Side-chain changes in a minibinder against polyphosphate kinase

The target was a polyphosphate kinase from Alphaproteobacteria, or possibly one domain of it: MPFRHLAATLCLLAVWTPPPAAAHPHIFVDAALEIVFDPAGQPSALRISWVYDPLFSMLLLSDMGLDDDFDGTLTAEEYAALDGFDMNWIEGYHGDTHVSQGDNALALGGPEKTTSGYADGRLRSSHLRQLQEQPDPGQPWEVSVHDPSYYTLYSLSRPPVLTGAPNCSARVIAPDMEKAQAELAQALDEKAADSVDIEADFPAVGALFAEKVRISCPAP

The starting design was a 65-residue minibinder: MSEFDYLDEDDRAELLYFIRLLSRFFRRRHGYDMSDPEETYERLRRKFADSDNFKEAMEEYRAYQ

Folding the sequences together gives this model.
Amino acid sequence: MPFRHLAATLCLLAVWTPPPAAAHPHIFVDAALEIVFDPAGQPSALRISWVYDPLFSMLLLSDMGLDDDFDGTLTAEEYAALDGFDMNWIEGYHGDTHVSQGDNALALGGPEKTTSGYADGRLRSSHLRQLQEQPDPGQPWEVSVHDPSYYTLYSLSRPPVLTGAPNCSARVIAPDMEKAQAELAQALDEKAADSVDIEADFPAVGALFAEKVRISCPAP
Amino acid sequence: MSEFDYLDEDDRAELLYFIRLLSRFFRRRHGYDMSDPEETYERLRRKFADSDNFKEAMEEYRAYQ
Repeated sequence: MPFRHLAATLCLLAVWTPPPAAAHPHIFVDAALEIVFDPAGQPSALRISWVYDPLFSMLLLSDMGLDDDFDGTLTAEEYAALDGFDMNWIEGYHGDTHVSQGDNALALGGPEKTTSGYADGRLRSSHLRQLQEQPDPGQPWEVSVHDPSYYTLYSLSRPPVLTGAPNCSARVIAPDMEKAQAELAQALDEKAADSVDIEADFPAVGALFAEKVRISCPAP
Repeated sequence: MSEFDYLDEDDRAELLYFIRLLSRFFRRRHGYDMSDPEETYERLRRKFADSDNFKEAMEEYRAYQ
């Protein structure tokens, strides 16, 4: 059997197999939310904070040529190089922050007053967004930080902060994970029947996995 | 010989795959164009070949899953 050594050589090609196509989400972000109220008691802005997972952070710093040892600090020059690293949003990207009241989506301004940093092996940023549309007073409204494509999973790492509204409350509503996972599985089965590349054509199920923050203020 | 002297072939392939996913993430959101994935992998490997920081980052990332 003269073919055995050729087959053994081809065993080295096993490394070319990609990870499973259903390996979503790929990026994990701890998010925090501050809702800022104006002196008249109306919600005026959101501050959104992002803390990226350690693998994302390490790979991006490496790509940026920031040769830190990941001990939780950078030089002042390296911190300056991070300025705006995740804030140059392209057309069509709306920042993954969603504000609604009932069925109405409420518009947000672009990112402003941005910060960036690196600590504890993790890249960090924050940005402020003006509410361009206001919720009706005295009725509940909601904020969610999620990627509709389910490429990124955001998780609220601490209770939402309400600044300037001592009589308002914020409640975190967890997703129904069992239902979300069942819907994802069904969507993947449907895509597998028709899709040439499931990773490029992954179901847009991110909202199903999202936490929601419900804000309730007393009627004026 | 430690695992960090060089990654095995499966670990290397996994990291290259993840670097490509990050590149796609940034191109679709932030207009940032990451380096060639092989170059990014080699910088990482040389920089952190014996580093506990790499092991810690991978452990923490896996805990999110």

The site centred on a target helix carrying Leu55, Phe56, Met58, Leu59, Leu60 and Asp63, bordered by strands and loops rich in aromatic and acidic residues. The binder faced it with three helices and a loop. Binding was never measured, and all structures and outcomes described here were computed. Each round altered the best design so far, called the reference, and a change was carried forward only if it improved on that design.

In the first round, Y32F was expected to weaken the complex. Tyr32, in the binder's loop, had rested against target Leu60 and hydrogen-bonded to Asp63, whereas phenylalanine made no lasting contact. The hydroxyl probably held the ring in place.

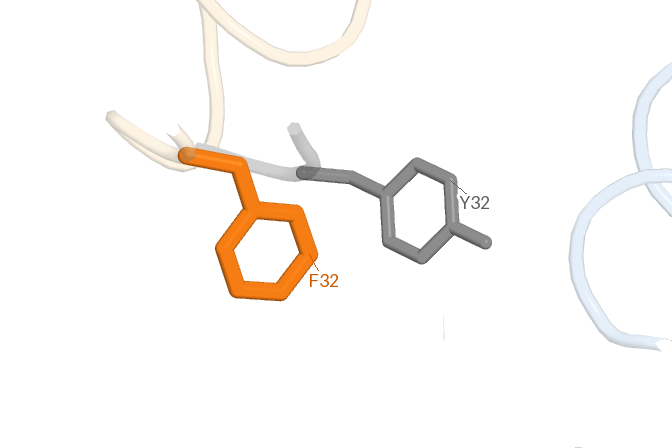
Y32F, with the old binder overlaid on the new pose, the old side chain gray and the new orange; target residues, blue in other close-ups, are too distant to appear. Each close-up shows one of several predicted models, with close polar atoms joined by dashes; the text goes by what most predictions agree on, which may be fewer bonds.

With E60A, in helix 3, predicted binding was essentially untouched. Alanine met target Pro54 as glutamate had, suggesting that the carboxylate added little.

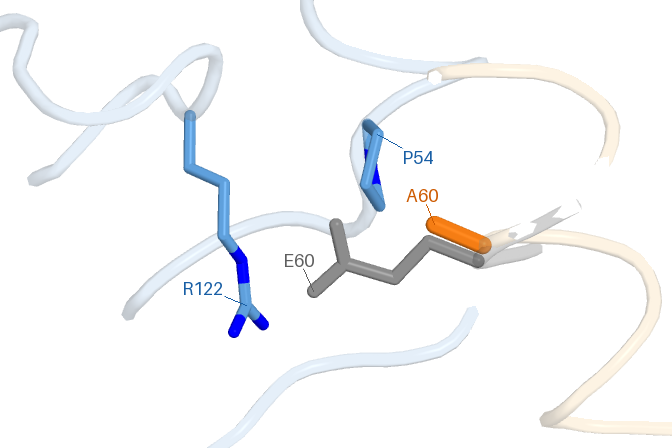
E60A beside target Pro54 and Arg122.

The helix 1 pair R24N and R29W was a predicted loser for binding. Binder Arg24 had lain against target Tyr151, while Arg29 had formed salt bridges with target Asp96 and Asp147 and hydrogen bonds to Tyr93, Thr152 and Tyr154. The variant could not be placed reliably on the target, so its contacts were unknown, and neither change could be blamed alone.

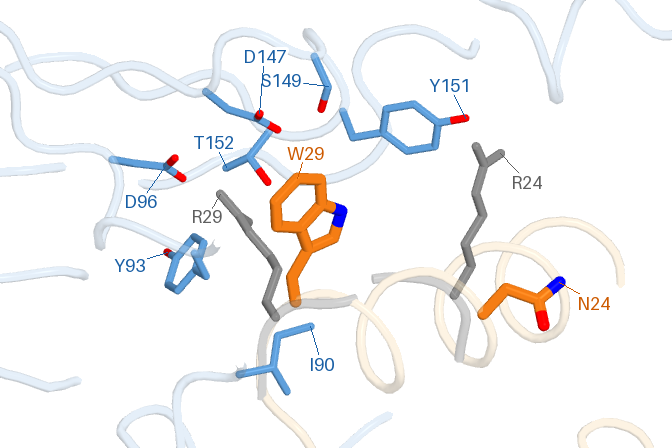
R24N and R29W with target residues including Asp96, Asp147 and Tyr151.

The binder bearing only R29F underperformed the reference in the prediction. The ring still touched target Tyr93, but the salt bridges and hydrogen bonds were gone. This acidic patch appeared to prefer a positively charged hydrogen-bond donor.

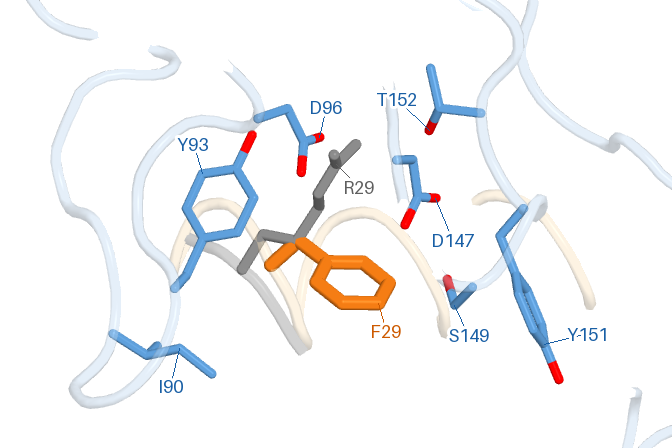
R29F with target Tyr93, Asp96, Asp147 and their neighbours.

Together, L21T in helix 1 and E60F in helix 3 were expected to leave the complex about as stable as before. Thr21 kept leucine's contact with target His26 and leaned on Tyr151, though without the earlier backbone hydrogen bond. Phe60 met target Phe28 and Asp53 instead of Pro54. Either both changes mattered little or their effects cancelled.

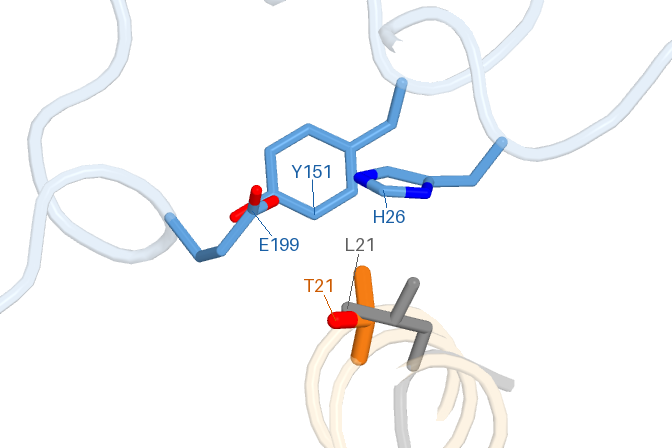
L21T with target His26, Tyr151 and Glu199.

When N53L was made in helix 3, modelled binding hardly moved. A hydrogen bond to the backbone of target Phe70 gave way to packing against the same residue, apparently an even trade. The starting design remained the reference.

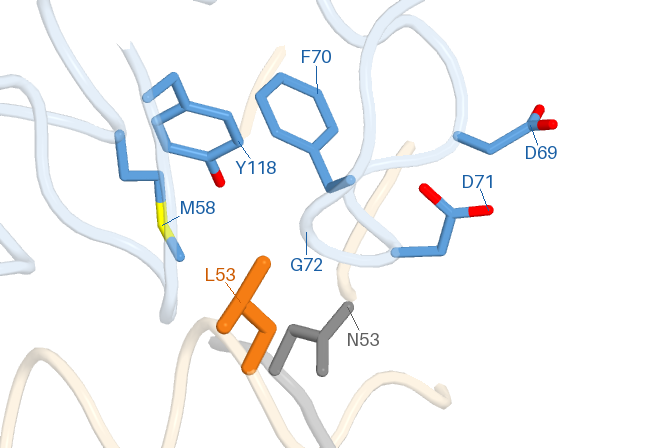
N53L near target Met58, Phe70 and Asp71.

The combination of L22F in helix 1 and Y64K in helix 3 was a predicted winner. Leu22 had touched target Phe56 and Leu59; Phe22 met Ile27 and Phe56 and made a backbone hydrogen bond to Tyr151. Lys64 stayed on target Phe28 but gave up tyrosine's contact with Asp53 and hydrogen bond to Arg122. The ring at position 22 may have filled the hydrophobic surface better, although neither change was tested alone. Both entered the reference.

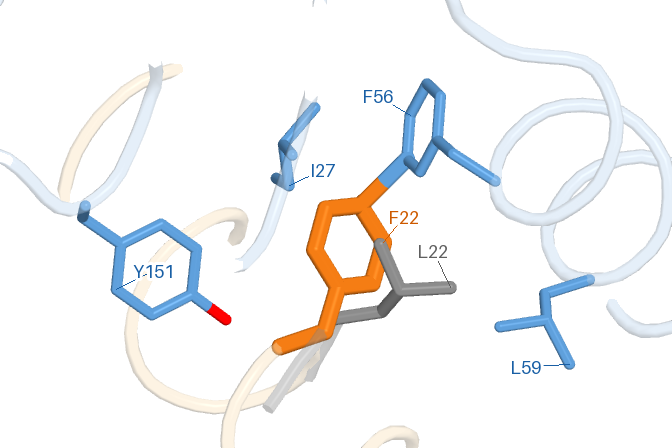
L22F among target Ile27, Phe56, Leu59 and Tyr151.

The binder bearing H30F, at the end of helix 1, far outperformed that reference in the prediction. Histidine had touched target Asp86 and hydrogen-bonded to its backbone. Phenylalanine lost the bond but stayed against Asp86 and reached target Trp50 and Trp89. Burying a nonpolar ring beside the tryptophans probably more than repaid the loss, and the change was kept.

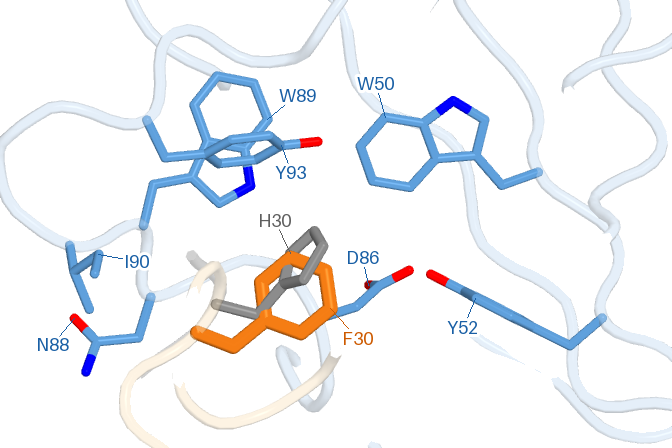
H30F with target residues including Trp50, Asp86 and Trp89.

Next, I19F and F54Q were expected to weaken the complex greatly. Position 19, in helix 1, touched target Leu59 with either side chain. In helix 3, Phe54 had covered target Leu55 and Met58, but glutamine reached only Met58. A polar amide on this greasy surface was a plausible cause, though the added bulk at position 19 could also have contributed.

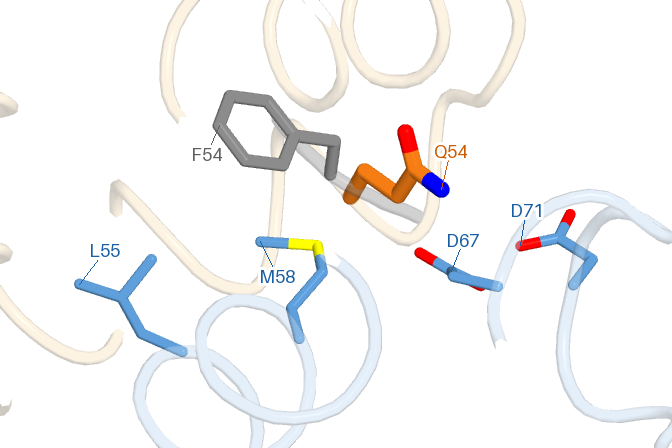
F54Q with target Leu55, Met58, Asp67 and Asp71.

With R43K, in helix 2, computed binding stayed much the same. Arginine had hydrogen-bonded to target Ser62 and formed a salt bridge with Asp63, while lysine only grazed them. Such polar links may bring little net benefit when water competes for the same groups.

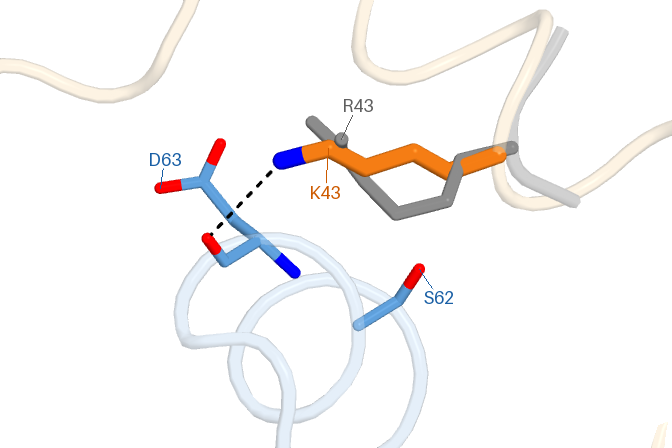
R43K beside target Ser62 and Asp63.

Y61G, in helix 3, was a heavy loser in predicted binding. Tyrosine had lain against target Phe28 and Leu55 and hydrogen-bonded to the backbone of His26; glycine scarcely reached Leu55. Besides removing that packing, glycine may have loosened the helix.

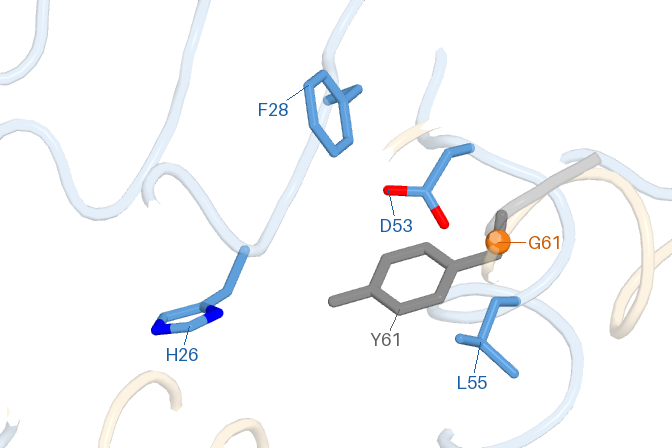
Y61G with target His26, Phe28, Asp53 and Leu55.

The binder carrying L21Y fell short of the reference in the model. Tyrosine contacted target His26, Tyr151 and Glu199, but leucine's backbone hydrogen bond to Tyr151 disappeared. Binder Arg24 also lost its hold on Tyr151 and Glu199, and binder Phe22 left target Leu55. The larger ring seemed to gain contacts at its neighbours' expense.

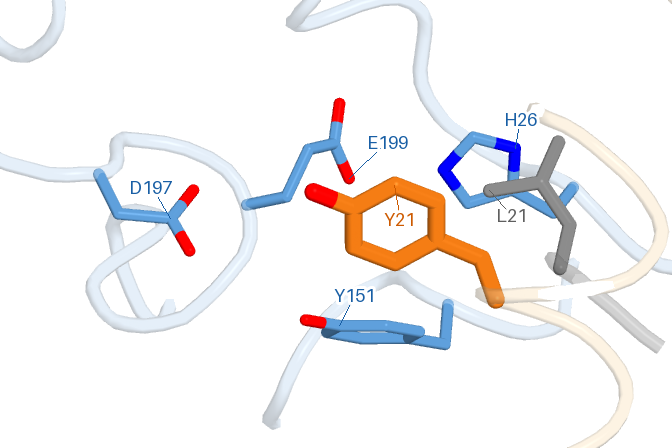
L21Y with target His26, Tyr151, Asp197 and Glu199.

The loop change M34A was expected to weaken the complex severely. Methionine had stretched across target Leu59 and Asp63, whereas alanine merely brushed Asp63. A long, nonpolar side chain was probably needed to close the gap between the loop and the target helix.

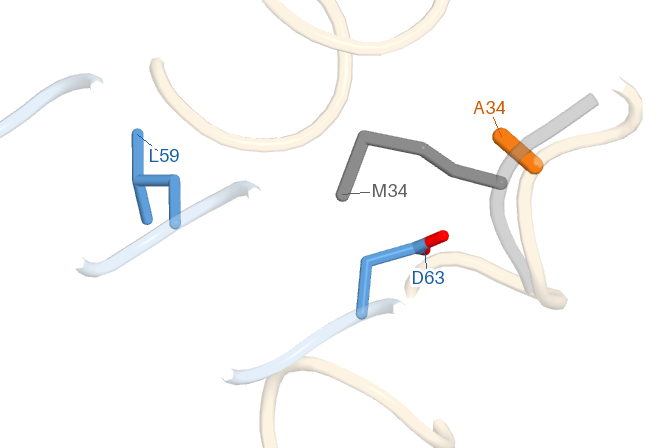
M34A beside target Leu59 and Asp63.

When F26L was made in helix 1, predicted binding improved, and the variant became the reference. Leucine touched target Phe56 and Leu60 just as phenylalanine had. Elsewhere, binder Lys47 exchanged a hydrogen bond for a salt bridge at target Asp68, and binder Arg24 lost its bridge to Glu199. These contacts did not clearly explain the gain, though the smaller side chain may have fitted more easily.

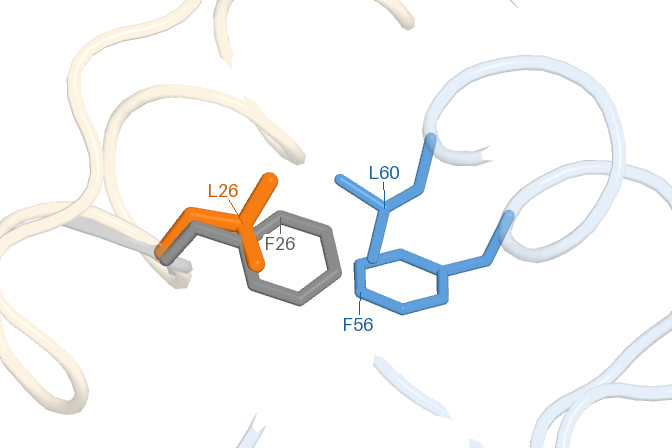
F26L beside target Phe56 and Leu60.

F18I, also in helix 1, was neutral for predicted binding. Both side chains lay on target Leu55, suggesting that this hydrophobic contact did not require a ring. Phe18 was retained.

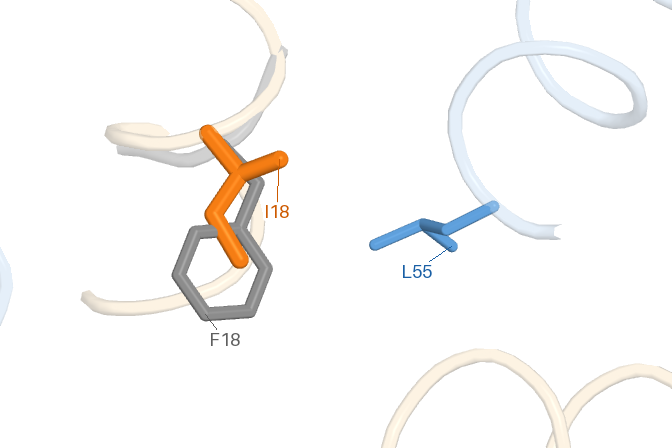
F18I beside target Leu55.

The binder bearing L26Y and R27V fell far below the reference in the prediction. Tyr26 kept the contact with target Phe56 but lost Leu60. Its helix 1 neighbour Arg27 had only skimmed target Ile90, and valine found no steady partner. Binder Leu21 also lost its backbone hydrogen bond to target Tyr151. A bulky ring with a hydroxyl may have suited position 26 poorly, but valine, a weak helix former, could have shared the blame.

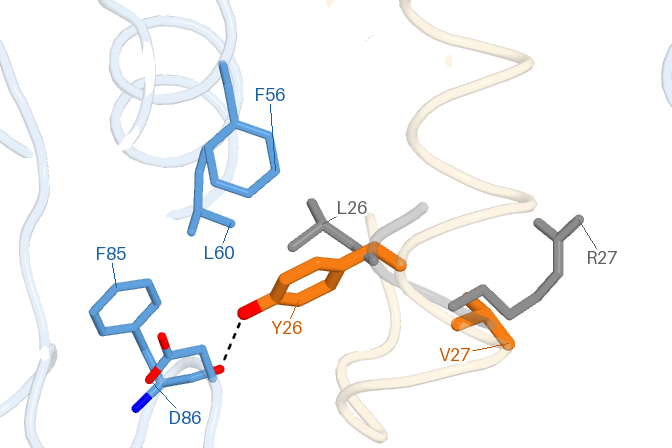
L26Y and R27V with target Phe56, Leu60, Phe85 and Asp86.

The best design overall carried L22F, F26L, H30F and Y64K. Its interface was modelled with confidence, and it was predicted to bind far better than the start: MSEFDYLDEDDRAELLYFIRLFSRFLRRRFGYDMSDPEETYERLRRKFADSDNFKEAMEEYRAKQ

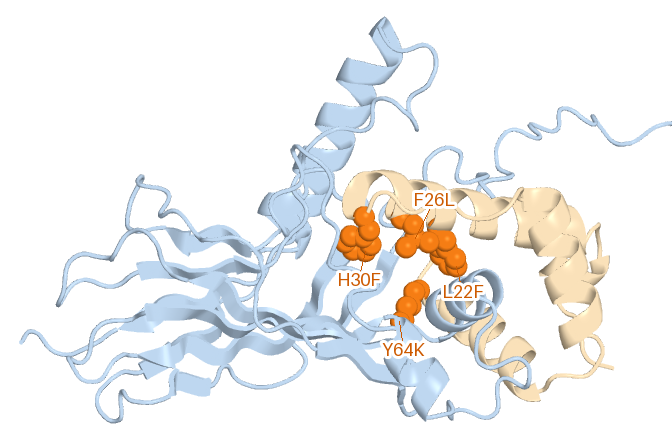
The whole final complex, with the target pale blue, the binder pale orange and the side chains that differ from the start as orange spheres.

Taken together, the predictions favored a hydrophobic binder face spanning the target's Leu55 to Leu60 stretch and the aromatic residues around it. The clearest preferences were phenylalanine at binder position 30, beside target Trp50 and Trp89, and leucine at position 26. Phe22 and Phe54 also appeared to suit this surface, although the evidence for them, as for Lys64, came from paired changes. The interface further relied on the binder's long Met34, its aromatic Tyr61 and its polar anchors, the Tyr32 hydroxyl at target Asp63 and the Arg29 charge near target Asp147.

Binder positions 18, 43, 53 and 60 tolerated the substitutions tried. The predictions argued against removing the polar anchors, cutting positions 34 or 61 down to very small residues, or placing tyrosine at position 21, and less certainly against tyrosine at 26 or a polar side chain at 54.